The target is a CSD domain-containing protein from Bilateria.

Target sequence: MAADQLQAGPSRTARASQGPTHKGVCKFFCRSKGHGFITPADGGPDIFVHISDIDGEYVPVAGDEVTYKVCAIPPKNEKLQAIEVVITHLAPGTKHETWSGHVISS

Starting binder sequence: PSRKEVIEETRKLLEEAIRKAKPKLRELAERMLKVLDKVEKGEPVPEYTFEEKMEVAEEVEKEPEEVPDIMFIVRHRLYKLVKQ

The two are predicted to dock like this:
């Protein structure tokens, strides 16, 4: 079995999904690491986002405006991550690509 | 693209990664291919844990050239398929 759910039970993700929606801006996204960080619009520390938690067609680029929900990172639940991340506004003047590599200019 | 198209394209990418990857990533990718087979059959599979996702990321970073780009697409697609 390739995946083990001992650490990230569906009930935690489901609860976070029902929580408040936050706004932020993509700080950066690293393709090789498969993750990045979001700067929250209301202040506070940058929040981690994993590639598996980004919805929509486009790979985030620094400056993209996003919305997200917040969930603890299992198993210790000591740190938070963004889930259900959606780009709401593509940063102007940047090139974006789809997850399969098709490039557009915004 | 349809769910069937996403699965088939992901399989082709995984097979290419398996042919090119160093031994540690190849082993992880072979496990991913088995998971994808179960997803295609509608069999239940658990989600990947945070630690498992980070282990894959660590090994991908060790790869040269095309493999990281292949695995970027694979990771996005497979991890989301198993969340369903």
């Amino acid at each position: 079995m390739a995946a083990d759910q001992l650490q990230a039970g569906p009930s935690r993700t489901a609860r976070a999904s029902q929580g408040p929606t936050h706004k932020g801006v993509c700080k950066f996204f690293c393709r090789s690491k498969g993750h990045g960080f979001i700067t929250p619009a209301d202040g506070g520390p940058d929040i981690f986002v994993h590639i598996s938690d980004i919805d929509g067609e486009y790979v985030p680029v620094a400056g993209d405006e996003v919305t997200y929900k917040v969930c603890a990172i299992p198993p210790k639940n000591e740190k938070l991550q963004a889930i259900e991340v959606v780009i709401t506004h593509l940063a102007p003047g940047t090139k974006h690509e789809t997850w399969s590599g098709h490039v557009i200019s915004s | 693209p349809s769910r069937k198209e996403v699965i088939e394209e992901t399989r082709k990418l995984l097979e290419e990664a398996i042919r090119k990857a160093k031994p540690k990533l190849r082993e992880l990718a072979e496990r991913m291919l088995k998971v994808l087979d179960k997803v295609e059959k509608g069999e239940p599979v658990p989600e990947y844990t945070f630690e498992e996702k980070m282990e894959v990321a660590e090994e991908v970073e060790k790869e040269p050239e095309e493999v990281p780009d292949i695995m970027f697409i694979v990771r996005h697609r497979l991890y989301k398929l198993v969340k369903q």

All structures here are computed rather than measured, so read every effect on binding as a prediction.

What do the binder edits Y48H, E51K and E52L do to binding? They are predicted to weaken it greatly relative to the starting design, our baseline. Loop residue Tyr48 and helix 3 residues Glu51 and Glu52 have no steady hold on the target, yet the variant cannot be placed reliably. The contacts do not explain why.

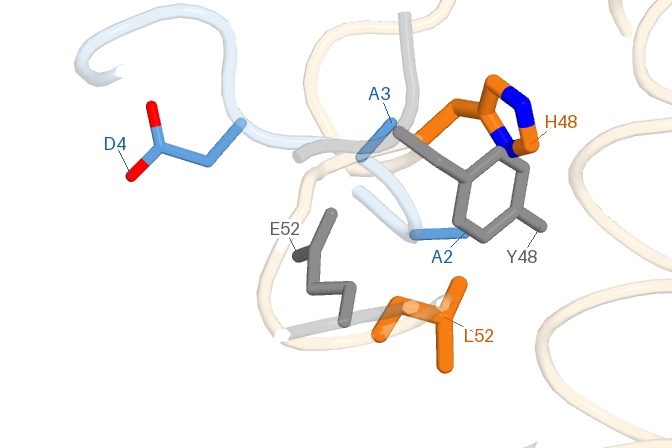
E52L and Y48H, overlaid on the earlier pose near target Ala2, Ala3 and Asp4, with old side chains gray, new ones orange and target residues blue. Each close-up shows one of several predicted models, with close polar atoms joined by dashes; only those that persist from model to model count as bonds in the text.

Are Y48F, F72Y and I73M together beneficial, detrimental or neutral? Strongly detrimental in the prediction, with no dependable binding position. In the baseline's helix 4, Phe72 nestles against target Phe29, Arg31, Ile51, Val59 and Trp99, while Ile73 meets target Ser100. Tyrosine's added hydroxyl may fit that largely hydrophobic patch poorly, but the other edits could also be responsible.

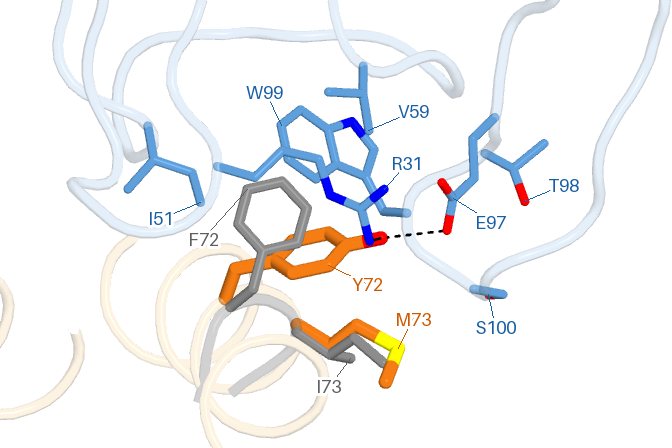
F72Y and I73M near target Arg31, Ile51, Val59, Trp99 and Ser100.

Which binds more tightly, the E52F, K80N variant or the baseline? The baseline, by a wide predicted margin. Lys80 in helix 4 forms a salt bridge with target Asp55 and a hydrogen bond to the backbone of target Ile54. Shorter, uncharged asparagine cannot make that bridge, although the variant's placement is too uncertain to separate this from the edit at 52.

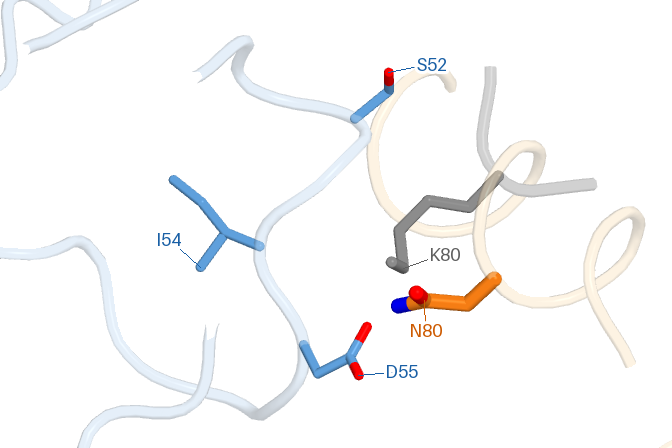
K80N beside target Ser52, Ile54 and Asp55.

What do P46W, F50I and E52F do to binding? Predicted binding falls sharply, and the pose becomes uncertain. Of these positions, only Phe50 in helix 3 steadily engages the target, resting on its Phe48 and Ile73. Isoleucine may cover that surface less well, while the new aromatics at loop position 46 and at 52 could add problems of their own.

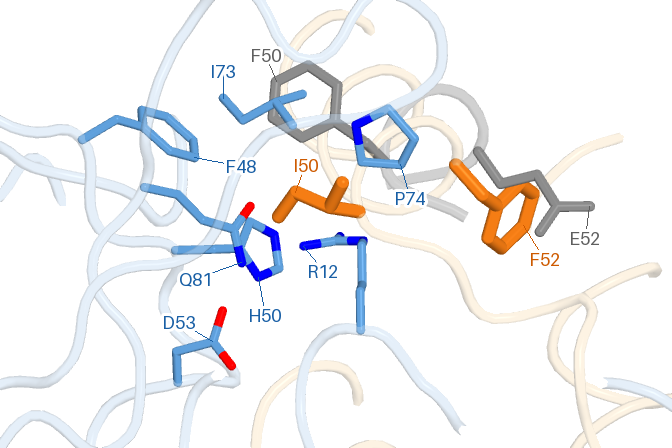
F50I and E52F with target Phe48, His50, Ile73 and Pro74.

Choose a label for E47D with R77E: beneficial, detrimental or neutral. Detrimental, with a large computed loss. Loop position 47 stays clear of the target, and helix 4 position 77 loses only a glancing touch on target Ser100. The charge reversal may matter, but these contacts hardly account for the drop.

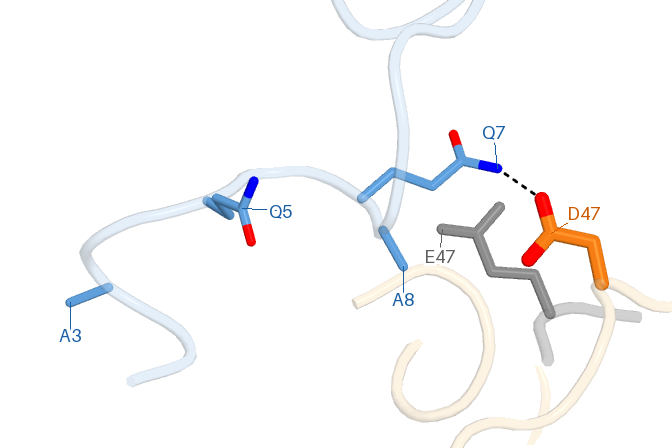
E47D near target Ala3, Gln5, Gln7 and Ala8.

Compare the A57G, P68Q variant with the baseline: which binds more tightly? The variant is predicted to, and it becomes the baseline. In helix 3, Ala57 leaned on target Lys33, whereas glycine only grazes that residue and its neighbor Ser32. Gln68 in helix 4 now brushes Ser32, and binder Arg75 shifts its backbone hydrogen bonds from target Arg31 and Ser32 to Lys33. Trimming one side chain and removing a helical proline may let this target loop settle differently.

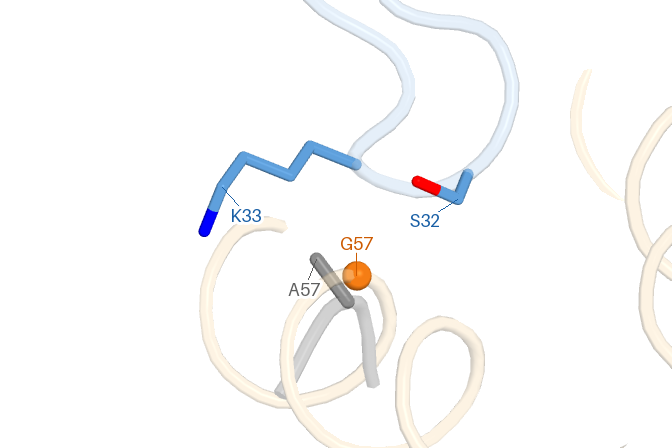
A57G beside target Ser32 and Lys33.

How do K53Q, E61R and F72H affect binding? They are expected to weaken it severely, leaving no trustworthy pose. In the baseline's helix 3, Lys53 lies against target His50 and hydrogen-bonds to target Ser52, while Glu61 pairs with target Lys33. Arginine would set like charges together there, and histidine offers less hydrophobic surface than Phe72. Any of these edits could contribute.

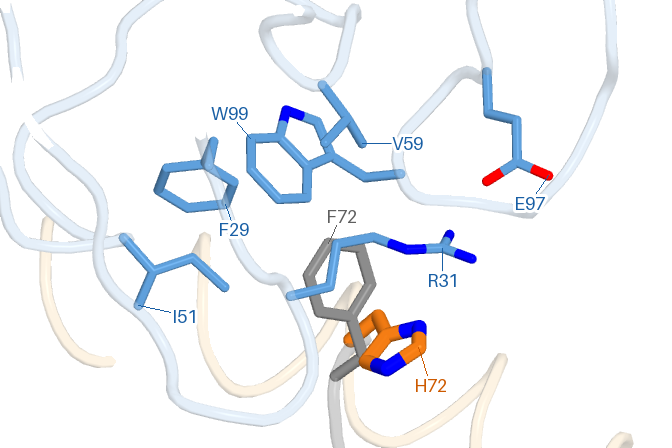
F72H among target Phe29, Arg31, Ile51, Val59 and Trp99.

Is K53E with E58F beneficial, detrimental or neutral? Markedly detrimental, as modeled. Glu53 still lies against target His50 and now hydrogen-bonds to it, but loses the bond to target Ser52. Position 58, also in helix 3, makes no lasting contact either way. Reversing the charge at 53 or exposing a phenylalanine may be costly.

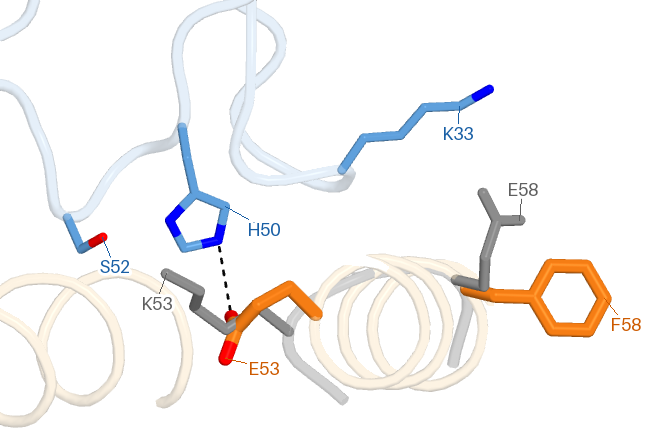
K53E and E58F with target Lys33, His50 and Ser52.

Which binds more tightly, the F50I, F72H, I73E variant or the baseline? Predictions heavily favor the baseline. Ile50 leaves target Phe48 and Ile73 for His50. Binder His72 hydrogen-bonds to target Arg31 but gives up the hydrophobic patch, while binder Glu73 still meets target Ser100. The polar gain apparently cannot offset the lost packing.

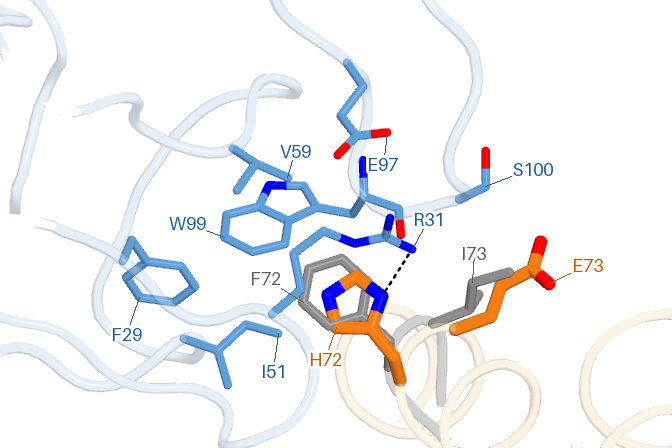
F72H and I73E near target Arg31, Ile51, Trp99 and Ser100.

What do E61D, F72Q and K83R do to binding? They strengthen predicted binding, and all enter the baseline. Asp61 trades the salt bridge with target Lys33 for a hydrogen bond to target Ser32. Gln72 gives up much of phenylalanine's packing but hydrogen-bonds to target Arg31 and the backbone of target Trp99, a bridging role suited to a flexible amide. Arg83 in helix 4 keeps lysine's links to target Ser52 and Asp53. Binder Val60 and Gln68 also settle against Ser32, although binder Asp69 loses its salt bridge with Arg31.

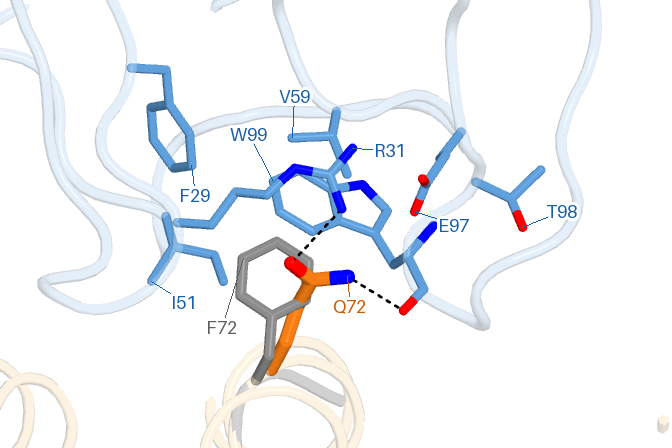
F72Q with target Phe29, Arg31, Ile51, Val59 and Trp99.

Label G57A, Q68P and Q72F together: beneficial, detrimental or neutral? Detrimental, and the predicted loss is large. These reversions return Ala57 to target Lys33 and Phe72 to the hydrophobic patch. However, Gln72's hydrogen bonds vanish, and binder positions 60, 61 and 68 loosen around target Ser32. The polar arrangement seems worth more than the recovered packing, though no single reversion can be blamed.

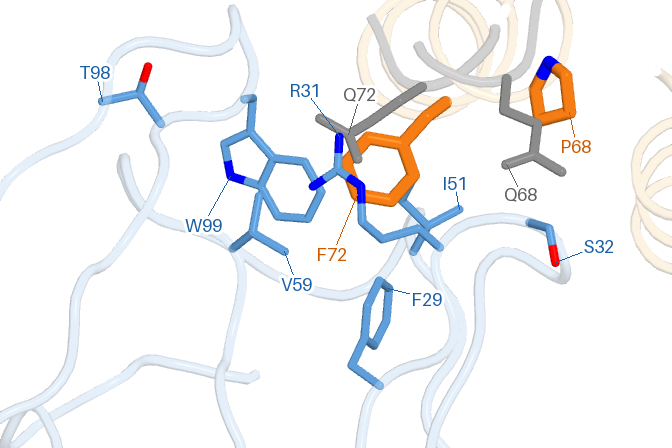
Q72F and Q68P near target Arg31, Ser32, Ile51 and Trp99.

Compare the E51W, I73V variant with the baseline: which binds more tightly? Neither; they look about equivalent in the prediction, so the baseline stays. Glu51 only skimmed target Pro74 and Pro75, whereas tryptophan rests on target Ile73 and hydrogen-bonds to the Pro74 backbone. Smaller Val73 in the binder eases away from target Ser100. Gains and losses may cancel.

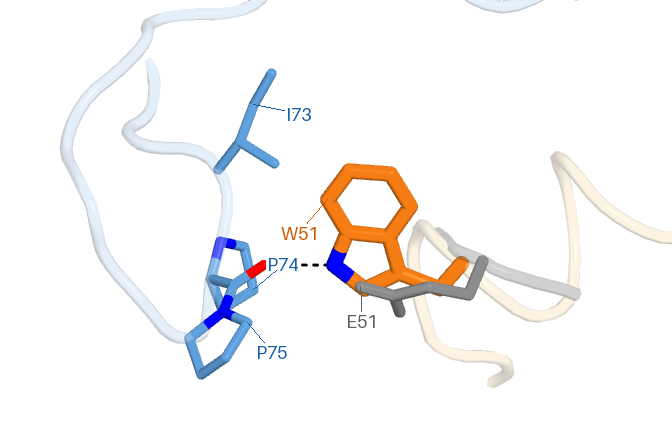
E51W beside target Ile73, Pro74 and Pro75.

What happens to binding with I73A, H76V and Y79D? It weakens substantially in the model. All these edits shrink side chains in helix 4. Ala73 leaves target Ser100, and Val76 touches target Ile51 and Trp99 but cannot make histidine's hydrogen bond to the latter. Tyr79 covered target His50, Ile51 and Ser52, while aspartate reaches only Ser52. The helix probably fills this surface less completely.

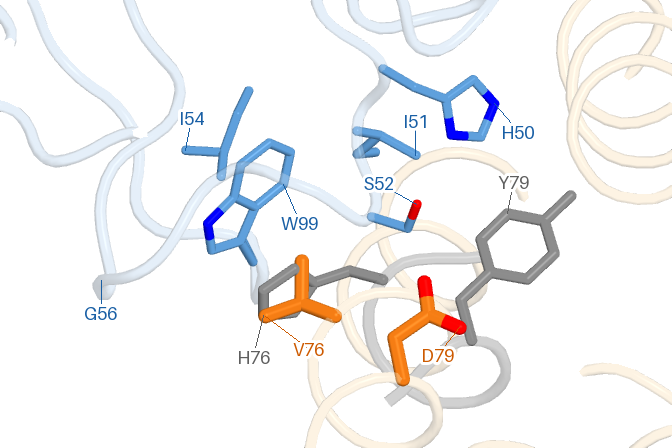
H76V and Y79D with target His50, Ile51, Ser52 and Trp99.

Are K53L, Y79S and R83K beneficial, detrimental or neutral as a set? Strongly detrimental, by prediction. Leu53 stays against target His50 but cannot hydrogen-bond to target Ser52, and Lys83 preserves arginine's contacts. Ser79, like aspartate before it, touches only Ser52. That recurring loss suggests the tyrosine ring matters, although it is never changed alone.

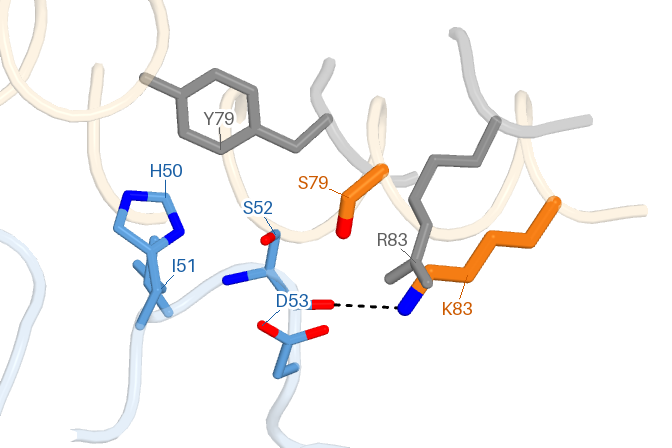
R83K and Y79S with target His50, Ile51, Ser52 and Asp53.

Which binds more tightly, the T10V, D37E, R75M variant or the baseline? The variant is predicted to, and its edits are carried forward. In helix 4, Arg75 hydrogen-bonded to the backbone of target Arg31, Ser32 and Lys33; methionine instead lies against target Gly34 and Ile51. A flexible nonpolar chain may suit that spot better than a charge. Binder Ile73 also reaches target Trp99, while binder Lys53 loses its bond to target Ser52. Positions 10 and 37, in helices 1 and 2, lie outside the interface but could help indirectly.

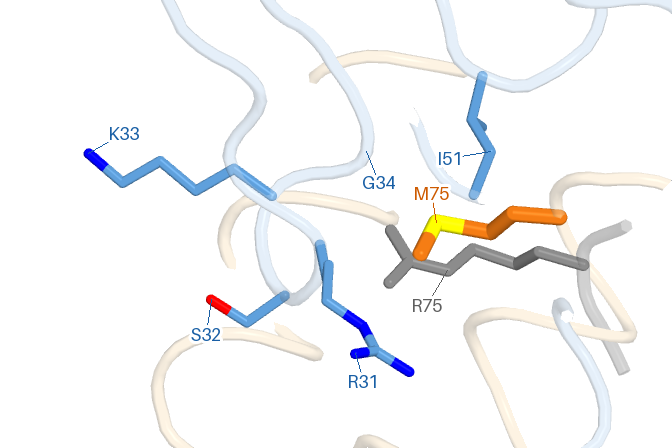
R75M beside target Arg31, Ser32, Lys33, Gly34 and Ile51.

What do V60N, D61S and Q72W do to binding? They are expected to weaken it considerably, so the baseline stands. In helix 3, Asn60 swaps packing against target Ser32 for a hydrogen bond to its backbone, while Ser61 loses hold of that residue. Trp72 covers target Arg31, Ile51, Val59 and Trp99 but lacks glutamine's hydrogen bonds. Binder Ile73 loses its target contacts and Met75 leaves Ile51, perhaps crowded by the large ring.

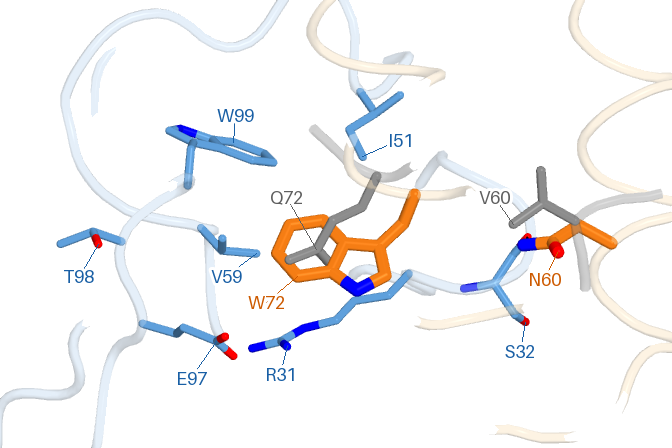
Q72W and V60N near target Arg31, Ser32, Ile51, Val59 and Trp99.

The best design overall carries T10V, D37E, A57G, E61D, P68Q, F72Q, R75M and K83R. It is predicted to bind far better than the start, with a confidently modeled interface.

Final binder sequence: PSRKEVIEEVRKLLEEAIRKAKPKLRELAERMLKVLEKVEKGEPVPEYTFEEKMEVGEEVDKEPEEVQDIMQIVMHRLYKLVRQ

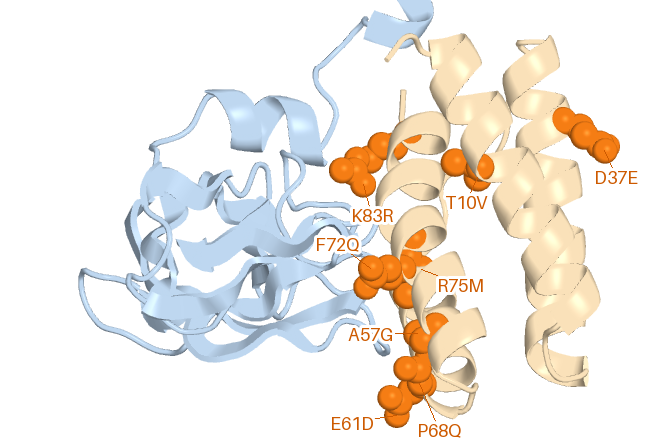
The final complex, with the target pale blue, the binder pale orange and side chains that differ from the start as orange spheres.

Because the edits come in groups, the preferences at individual positions remain inferences. Along binder helix 4, the predictions favor an amide at 72 linking target Arg31 and Trp99, nonpolar chains at 73 by target Trp99 and at 75 by target Gly34 and Ile51, histidine at 76 bonding to Trp99, and tyrosine at 79 over target His50 and Ser52. They also favor positive charges at binder 77, 80 and 83, facing target Glu57, Asp55 and Asp53 respectively.

In helix 3, the predictions favor Phe50 and Met54 against target Phe48, Lys53 against target His50, and glycine at 57. Binder Val60 and Asp61, joined by Gln68 from helix 4, hold target Ser32. They argue against replacing Gln72 with an aromatic ring, shrinking Phe50 or Tyr79, and removing the positive charge at binder 53, 77 or 80.